Substitutions in a nanobody against a DUF6957 domain-containing protein

The target was a DUF6957 domain-containing protein: MELEDTQAAGELLSSNGEPRSGSTESQESLIQLVQSRFPNKGFCIVQQWTIVRAIASDTDLTKIHLHGHLPLFVFAEKVILDSRGRFDYGNWVRSTMAISFQDGFLFETKNTVYVLAGDGDEKSASLASILSLYQ

The starting nanobody, numbered sequentially along its chain, was: QVQLVESGGGLVQPGGSLRLSCAASGFTLKSNAMTWVRQAPGKGPEWIAVIFDGGSIKRTDSTKGRFTISRDNAKNTLYLQMTSLKPEDTALYYCAKIFLSRDGELYGYRGPGTQVTVSS

This is the structural model for those sequences.
Amino acid sequence: MELEDTQAAGELLSSNGEPRSGSTESQESLIQLVQSRFPNKGFCIVQQWTIVRAIASDTDLTKIHLHGHLPLFVFAEKVILDSRGRFDYGNWVRSTMAISFQDGFLFETKNTVYVLAGDGDEKSASLASILSLYQ
Amino acid sequence: QVQLVESGGGLVQPGGSLRLSCAASGFTLKSNAMTWVRQAPGKGPEWIAVIFDGGSIKRTDSTKGRFTISRDNAKNTLYLQMTSLKPEDTALYYCAKIFLSRDGELYGYRGPGTQVTVSS
Repeated sequence: MELEDTQAAGELLSSNGEPRSGSTESQESLIQLVQSRFPNKGFCIVQQWTIVRAIASDTDLTKIHLHGHLPLFVFAEKVILDSRGRFDYGNWVRSTMAISFQDGFLFETKNTVYVLAGDGDEKSASLASILSLYQ
Repeated sequence: QVQLVESGGGLVQPGGSLRLSCAASGFTLKSNAMTWVRQAPGKGPEWIAVIFDGGSIKRTDSTKGRFTISRDNAKNTLYLQMTSLKPEDTALYYCAKIFLSRDGELYGYRGPGTQVTVSS
């Protein structure tokens, strides 16, 4: 990891972004909603989340699109409930790249729908900086 | 089950030193990437340093080499050695465990933290 990439990754994890609102529904209501909308995929309800929009070259954006993805990630500091038992209550989590994002709080990746509860934020960072966290 | 408990914080004068500890239970530190993060009042969290399961270390430039992460595998304990402390280092310090899931997500645990206050 280059020094500049380390500093950018540190700033991504440390800075505040633009405020965003997620869902204010109860946990029970969110479970029913996500199971209805995505009946065959696991879900993860999270709080203290950040939508991270990847800044990338036109070439990289084209590749992202060709693989059926959006240039978005979600970083959450608090897992409330993971339907597949992968993440414990209170874990922090960094998602894989999104394939859809519905209604402002249903953040779908290949294997998980992240249900964004309560308030969060959105920020942008270079794709290289984001991927450096997955080393 | 998995728990991380930080200790060693407190009040210290500018220029002083502290060693923070993070006791881990429910897993083995040696096989896992571990990190220290701090959060000052009114600010978002700031990562400080990471030690990988192979022992390699990366540190943020913001502390300018004054902070060193290490671990003692026999005691299953992570450390942060802080020197030349400044009032700007006042924060809640916590350790976090880093995993990579089979599906490619990063996730982990964190402790409740230990307060470091540098009097000015």

All structures and binding outcomes here were computed, not measured.

The first step, Y107M in CDR3, was predicted to weaken binding greatly. The tyrosine had rested against target F87 and V93, and a flexible methionine probably replaced its flat ring poorly. The variant could not be placed reliably, so its contacts were unknown, and the starting sequence remained the working design.

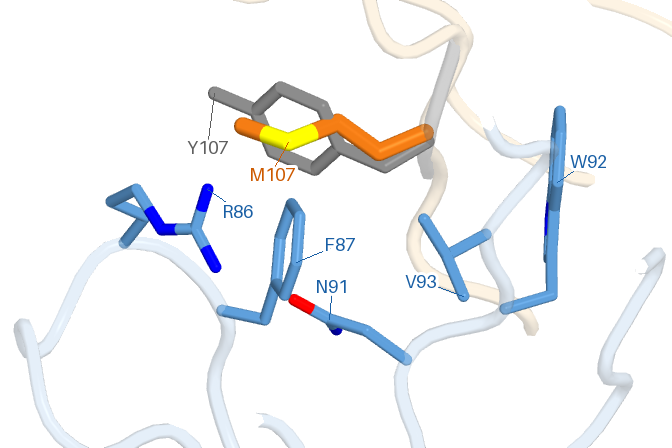
Y107M near target F87 and V93, with the old side chain gray, the new one orange and target residues blue. The close-ups each come from a single predicted structure, whose polar contacts are dashed; a bond that most other predictions lack is treated as absent in the text.

A96V/E105M/G108A was computed to be strongly unfavorable and gave no dependable pose. Binder A96 had only grazed target W92, but E105 had formed a salt bridge with target R86, and the G108 backbone had hydrogen-bonded to target N91 and W92. Either losing the charge or crowding that backbone could have been responsible.

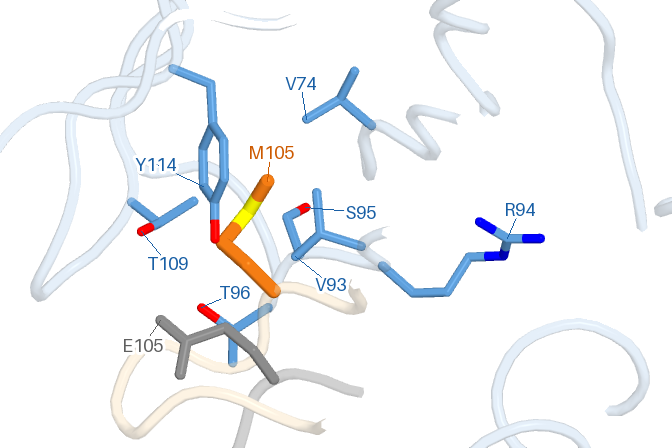
E105M, laid onto the earlier design's pose, near target R94, T96 and Y114.

With I98L/S101T/Y107K, the modelled interaction got much weaker. Binder I98 had packed against target W92, while S101 hardly reached target F87. Lysine at 107 would bring a charge to a hydrophobic patch, a plausible cause, although the new arrangement was uncertain.

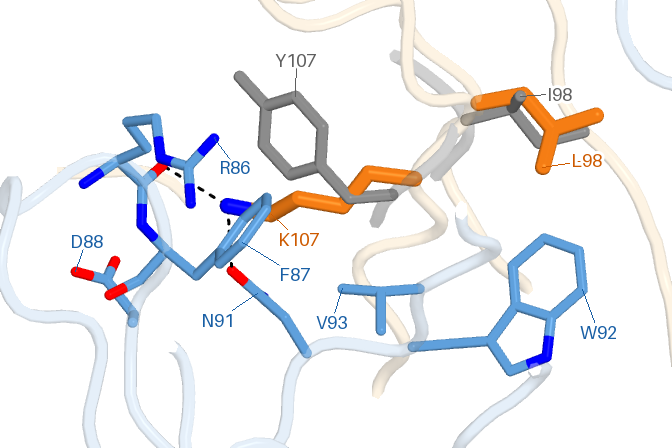
Y107K and I98L near target F87, W92 and V93.

K58G/G108S was predicted to destabilize the complex severely. K58, in CDR2, had merely brushed target M1, so suspicion fell on binder position 108, where even serine might disturb the close backbone pairing with target W92.

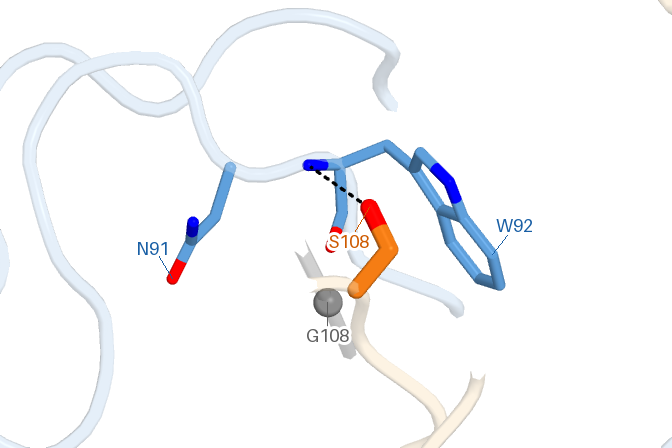
G108S beside target N91 and W92.

The E105Q/Y107M variant was predicted to bind far more weakly. Glutamine could not preserve the salt bridge to target R86, but Y107M had been very damaging alone, so the cost of neutralizing binder E105 remained unclear.

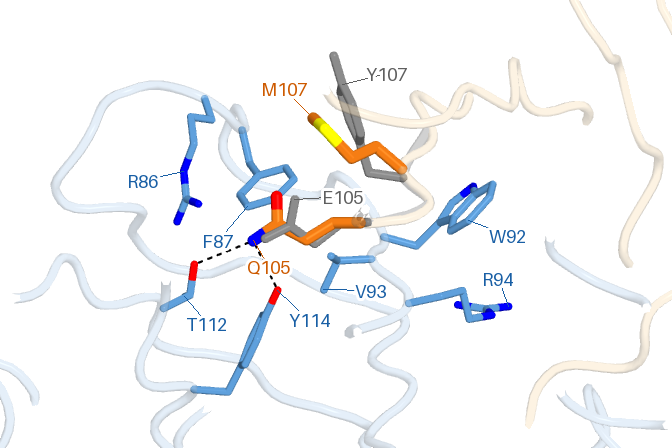
E105Q and Y107M near target R86, F87 and T112.

R59L/S101Y was computed to be unfavorable, though less so than the preceding steps. Binder R59 and S101 had lain at the fringe of the interface, just touching target T6 and F87 respectively. Such light contacts did not explain the loss.

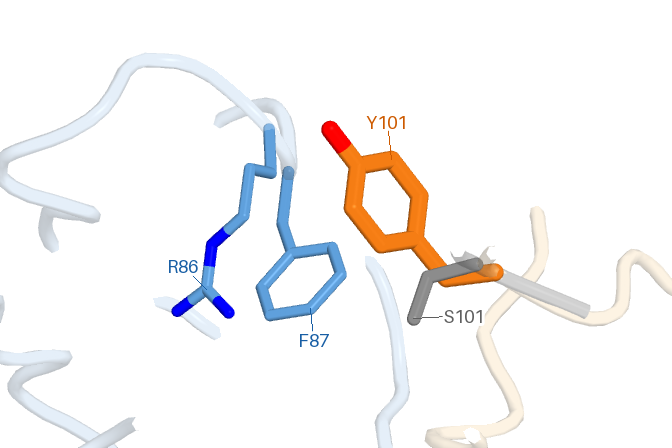
S101Y beside target R86 and F87.

G108W alone made the modelled interaction much weaker. The glycine had lain backbone to backbone with the target strand at W92. No trustworthy pose emerged, but an indole ring probably could not fit without parting the chains.

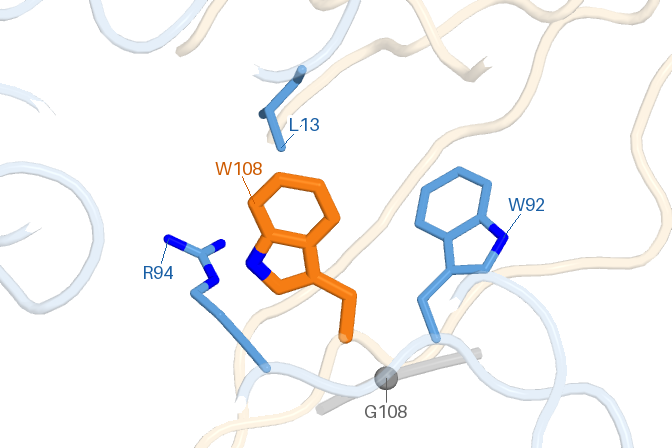
G108W near target L13, W92 and R94.

For E105S/Y107M, the prediction was a greatly destabilized complex. Besides its salt bridge, binder E105 had packed against target F87 and hydrogen-bonded to target T112. Serine was probably too short to do the same, although Y107M again obscured its effect.

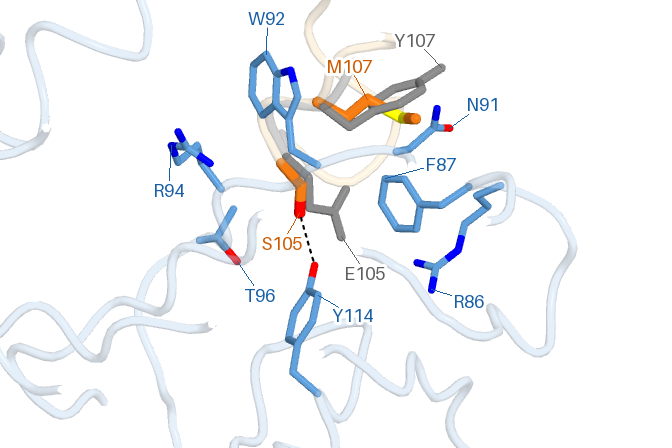
E105S and Y107M near target R86, F87 and W92.

N32Y/R102Y/E105D was predicted to bind more weakly. Neither N32 in CDR1 nor R102 in CDR3 had made a lasting target contact. Aspartate kept the charge at 105 on a shorter arm, so reach toward target R86 may have mattered, but the new tyrosines could also have contributed.

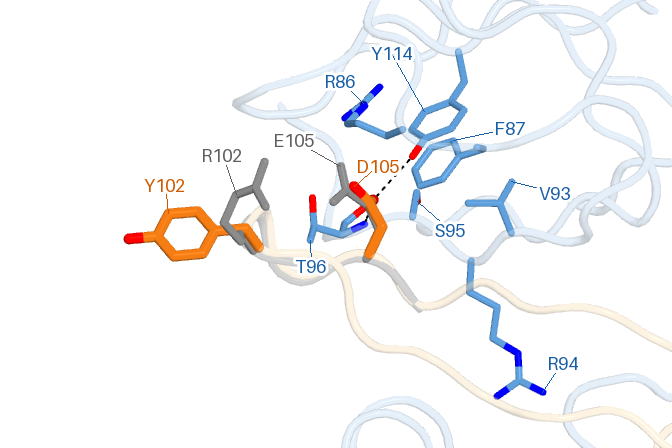
E105D and R102Y near target R86, F87 and R94.

The single substitution L106D was computed to be unfavorable. This CDR3 leucine had nestled against target W92, R94 and Y134, pairing its backbone with that of R94. The variant's placement was unresolved, but a carboxylate likely suited those aromatic surfaces poorly, even with an arginine nearby.

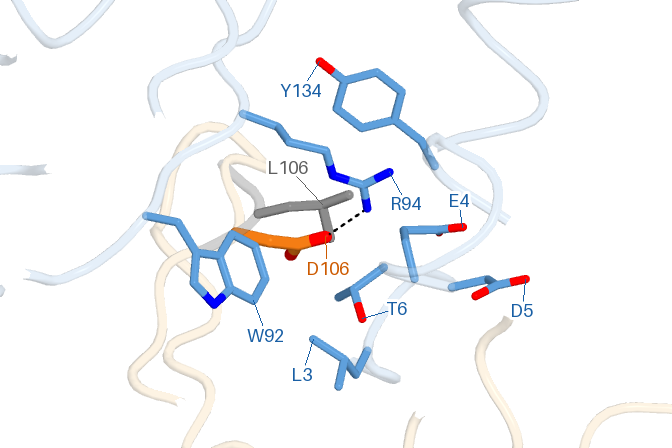
L106D near target W92, R94 and Y134.

A96K/G104Y/Y107V was predicted to destabilize the complex markedly. Binder A96 and G104 had made only glancing contacts, whereas Y107 had covered target F87 and V93. Losing that ring was a likely cause, though the added charge and bulk could not be excluded.

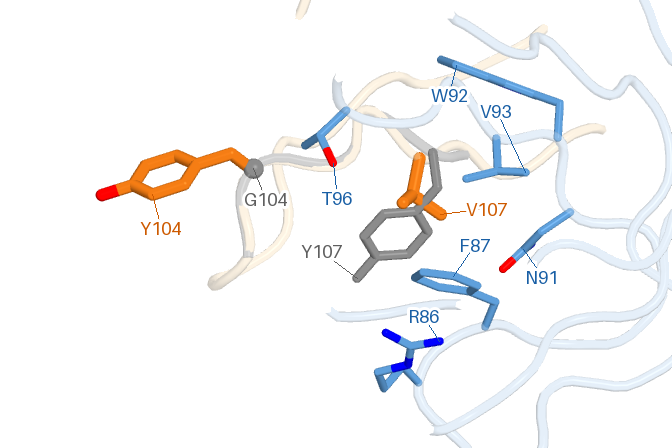
Y107V and G104Y near target F87, V93 and T96.

After G108R, the modelled interaction was far weaker, with no settled pose. Small, aromatic and charged replacements had now all appeared in poor variants, suggesting that the backbone hydrogen bonds to target N91 and W92 depended on glycine's size or flexibility.

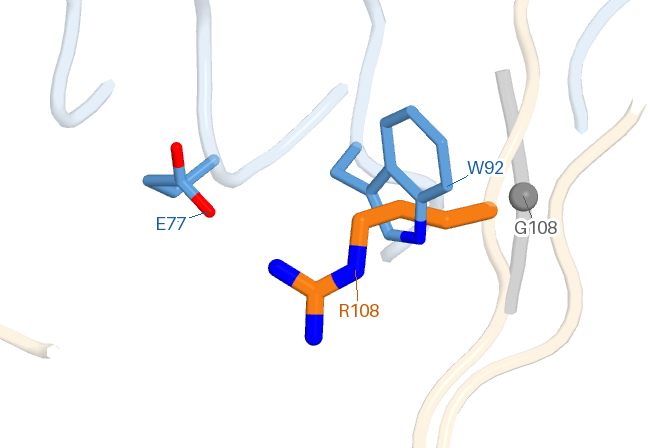
G108R, laid onto the earlier design's pose, near target E77 and W92.

F52Y/D103Y was predicted to bind more tightly and became the working design. In CDR2, F52 had made no steady contact, but Y52 packed against target Y134. In CDR3, Y103 kept the contact with target N111 while giving up aspartate's salt bridges to target R84 and R86, which were apparently dispensable. Elsewhere, binder I98 reached target Y134, the G104 backbone hydrogen-bonded to target R94, and binder R110 formed a salt bridge with target E77. Neither substitution could be credited alone.

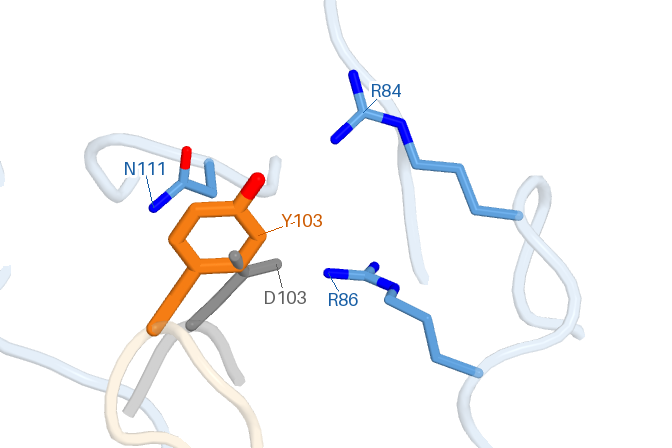
D103Y near target R84, R86 and N111.

On this new background, Y52V/I98W/Y107L was computed to be highly unfavorable. Binder Y52 and I98 had shared target Y134, I98 also met target W92, and Y107 lay on target F87 and V93. All the replacements were hydrophobic, so the failure to find a reliable pose suggested that shape mattered too.

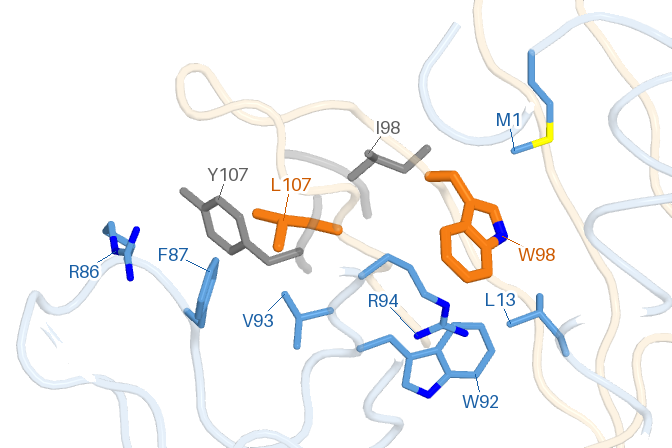
Y107L and I98W near target F87, W92 and V93.

G104Y/Y107W weakened the modelled interaction sharply. Tyrosine at binder position 104 may have disrupted the recently gained backbone hydrogen bond to target R94, or tryptophan may have been too large for the site at target F87 and V93. The step did not distinguish these possibilities.

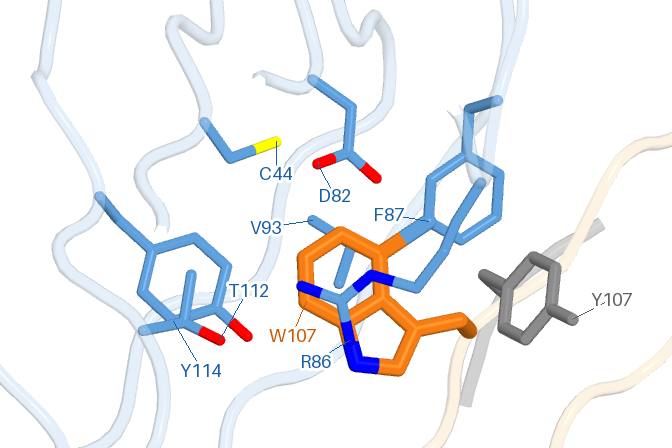
Y107W near target R86, F87, V93 and Y114.

L29V/G54D/Y103G was predicted to stabilize the complex, and all three substitutions entered the working design. Positions 29 in CDR1 and 54 in CDR2 had no persistent target contact before or after. Binder Y103 had packed against target N111, whereas glycine only skimmed target T96 and N111. Framework W47 gained packing and a backbone hydrogen bond with target G10, although binder R110 lost its salt bridge and binder E46 approached the like-charged target E11. The nanobody may have settled differently, but no single substitution could be tied to that.

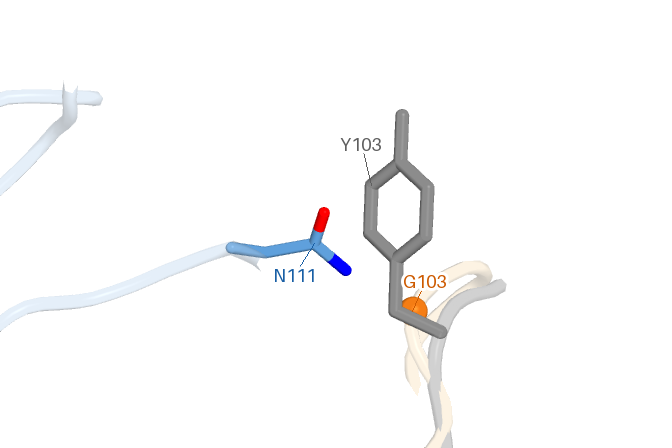
Y103G beside target N111.

G103N/L106M/Y107L was predicted to bind much more weakly. Binder G103 had been peripheral, but L106 had packed against target W92 and R94, next to the anchoring Y107. The new contacts could not be established, though the outcome matched every other variant lacking that tyrosine.

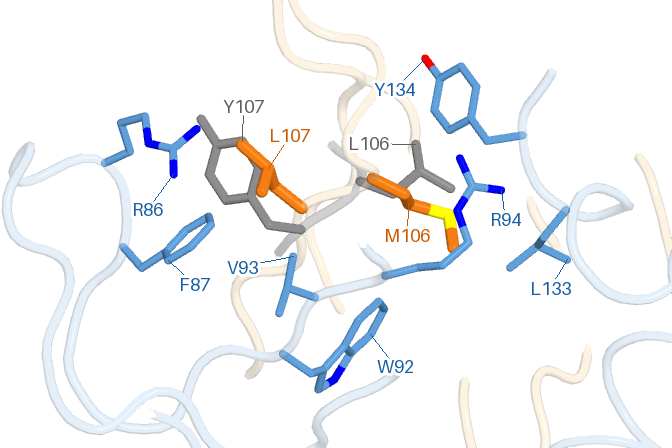
L106M and Y107L near target F87, W92, V93 and R94.

F99V was computed to be strongly favorable and was carried forward. Neither phenylalanine nor valine at this CDR3 position contacted the target consistently, but binder K97 gained a backbone hydrogen bond to target W92. The benefit was presumably indirect, with the smaller side chain letting the loop sit better against the target strand.

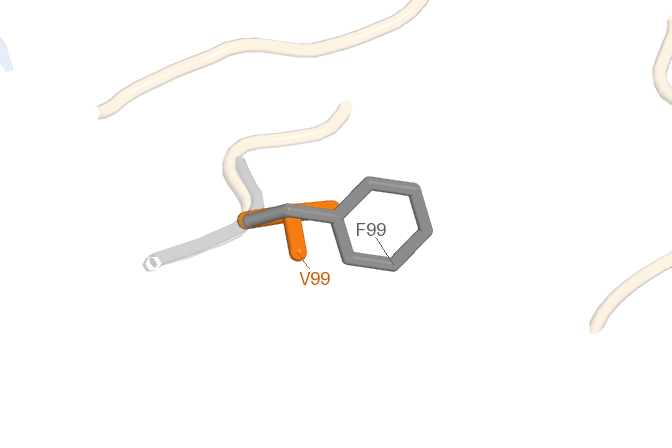
F99V, with no target residue close enough to be drawn.

The best design overall carried L29V/F52Y/G54D/F99V/D103G and was predicted to bind far more tightly than the start, with a confidently modelled interface: QVQLVESGGGLVQPGGSLRLSCAASGFTVKSNAMTWVRQAPGKGPEWIAVIYDDGSIKRTDSTKGRFTISRDNAKNTLYLQMTSLKPEDTALYYCAKIVLSRGGELYGYRGPGTQVTVSS

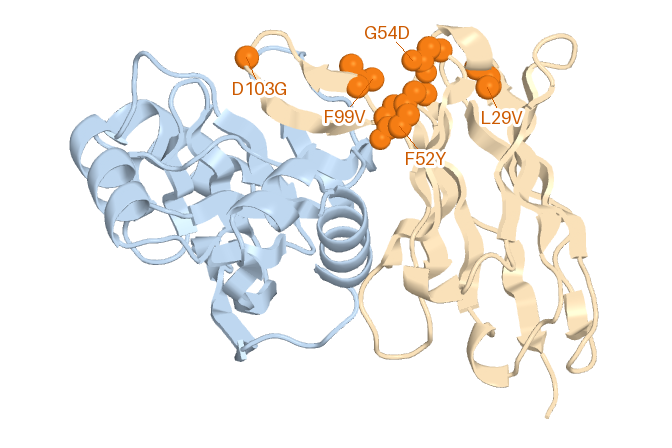
The final complex, with the target pale blue, the binder pale orange and side chains that differ from the start as orange spheres.

The predictions favored a binder that laid CDR3 residues 105 to 109 along the target's N91 to R94 strand and the neighboring loop. That meant glutamate at 105 for target R86, leucine at 106 against target W92 and R94, tyrosine at 107 over target F87 and V93, glycine at 108 for backbone pairing, and tyrosine at 109 to hydrogen-bond with target D88. Single substitutions supported the choices at 106, 107 and 108, whereas 105 changed only in combinations and 109 was never varied.

Around that core, the final model placed the binder's aliphatic I98 against target W92 and Y134, while its Y52 and K58 hydrogen-bonded to the backbone of target Q135. The framework contributed too, with G44 and P45 pairing with the backbone of target S14, and the aromatic W47 lying against target T6, A9 and G10.

The predictions disfavored any side chain tried at binder position 108, any tested replacement of Y107, and an acid at 106. They favored leaving that core intact and adjusting its surroundings, most clearly with valine at 99 and, as parts of combined steps, tyrosine at 52 and glycine at 103.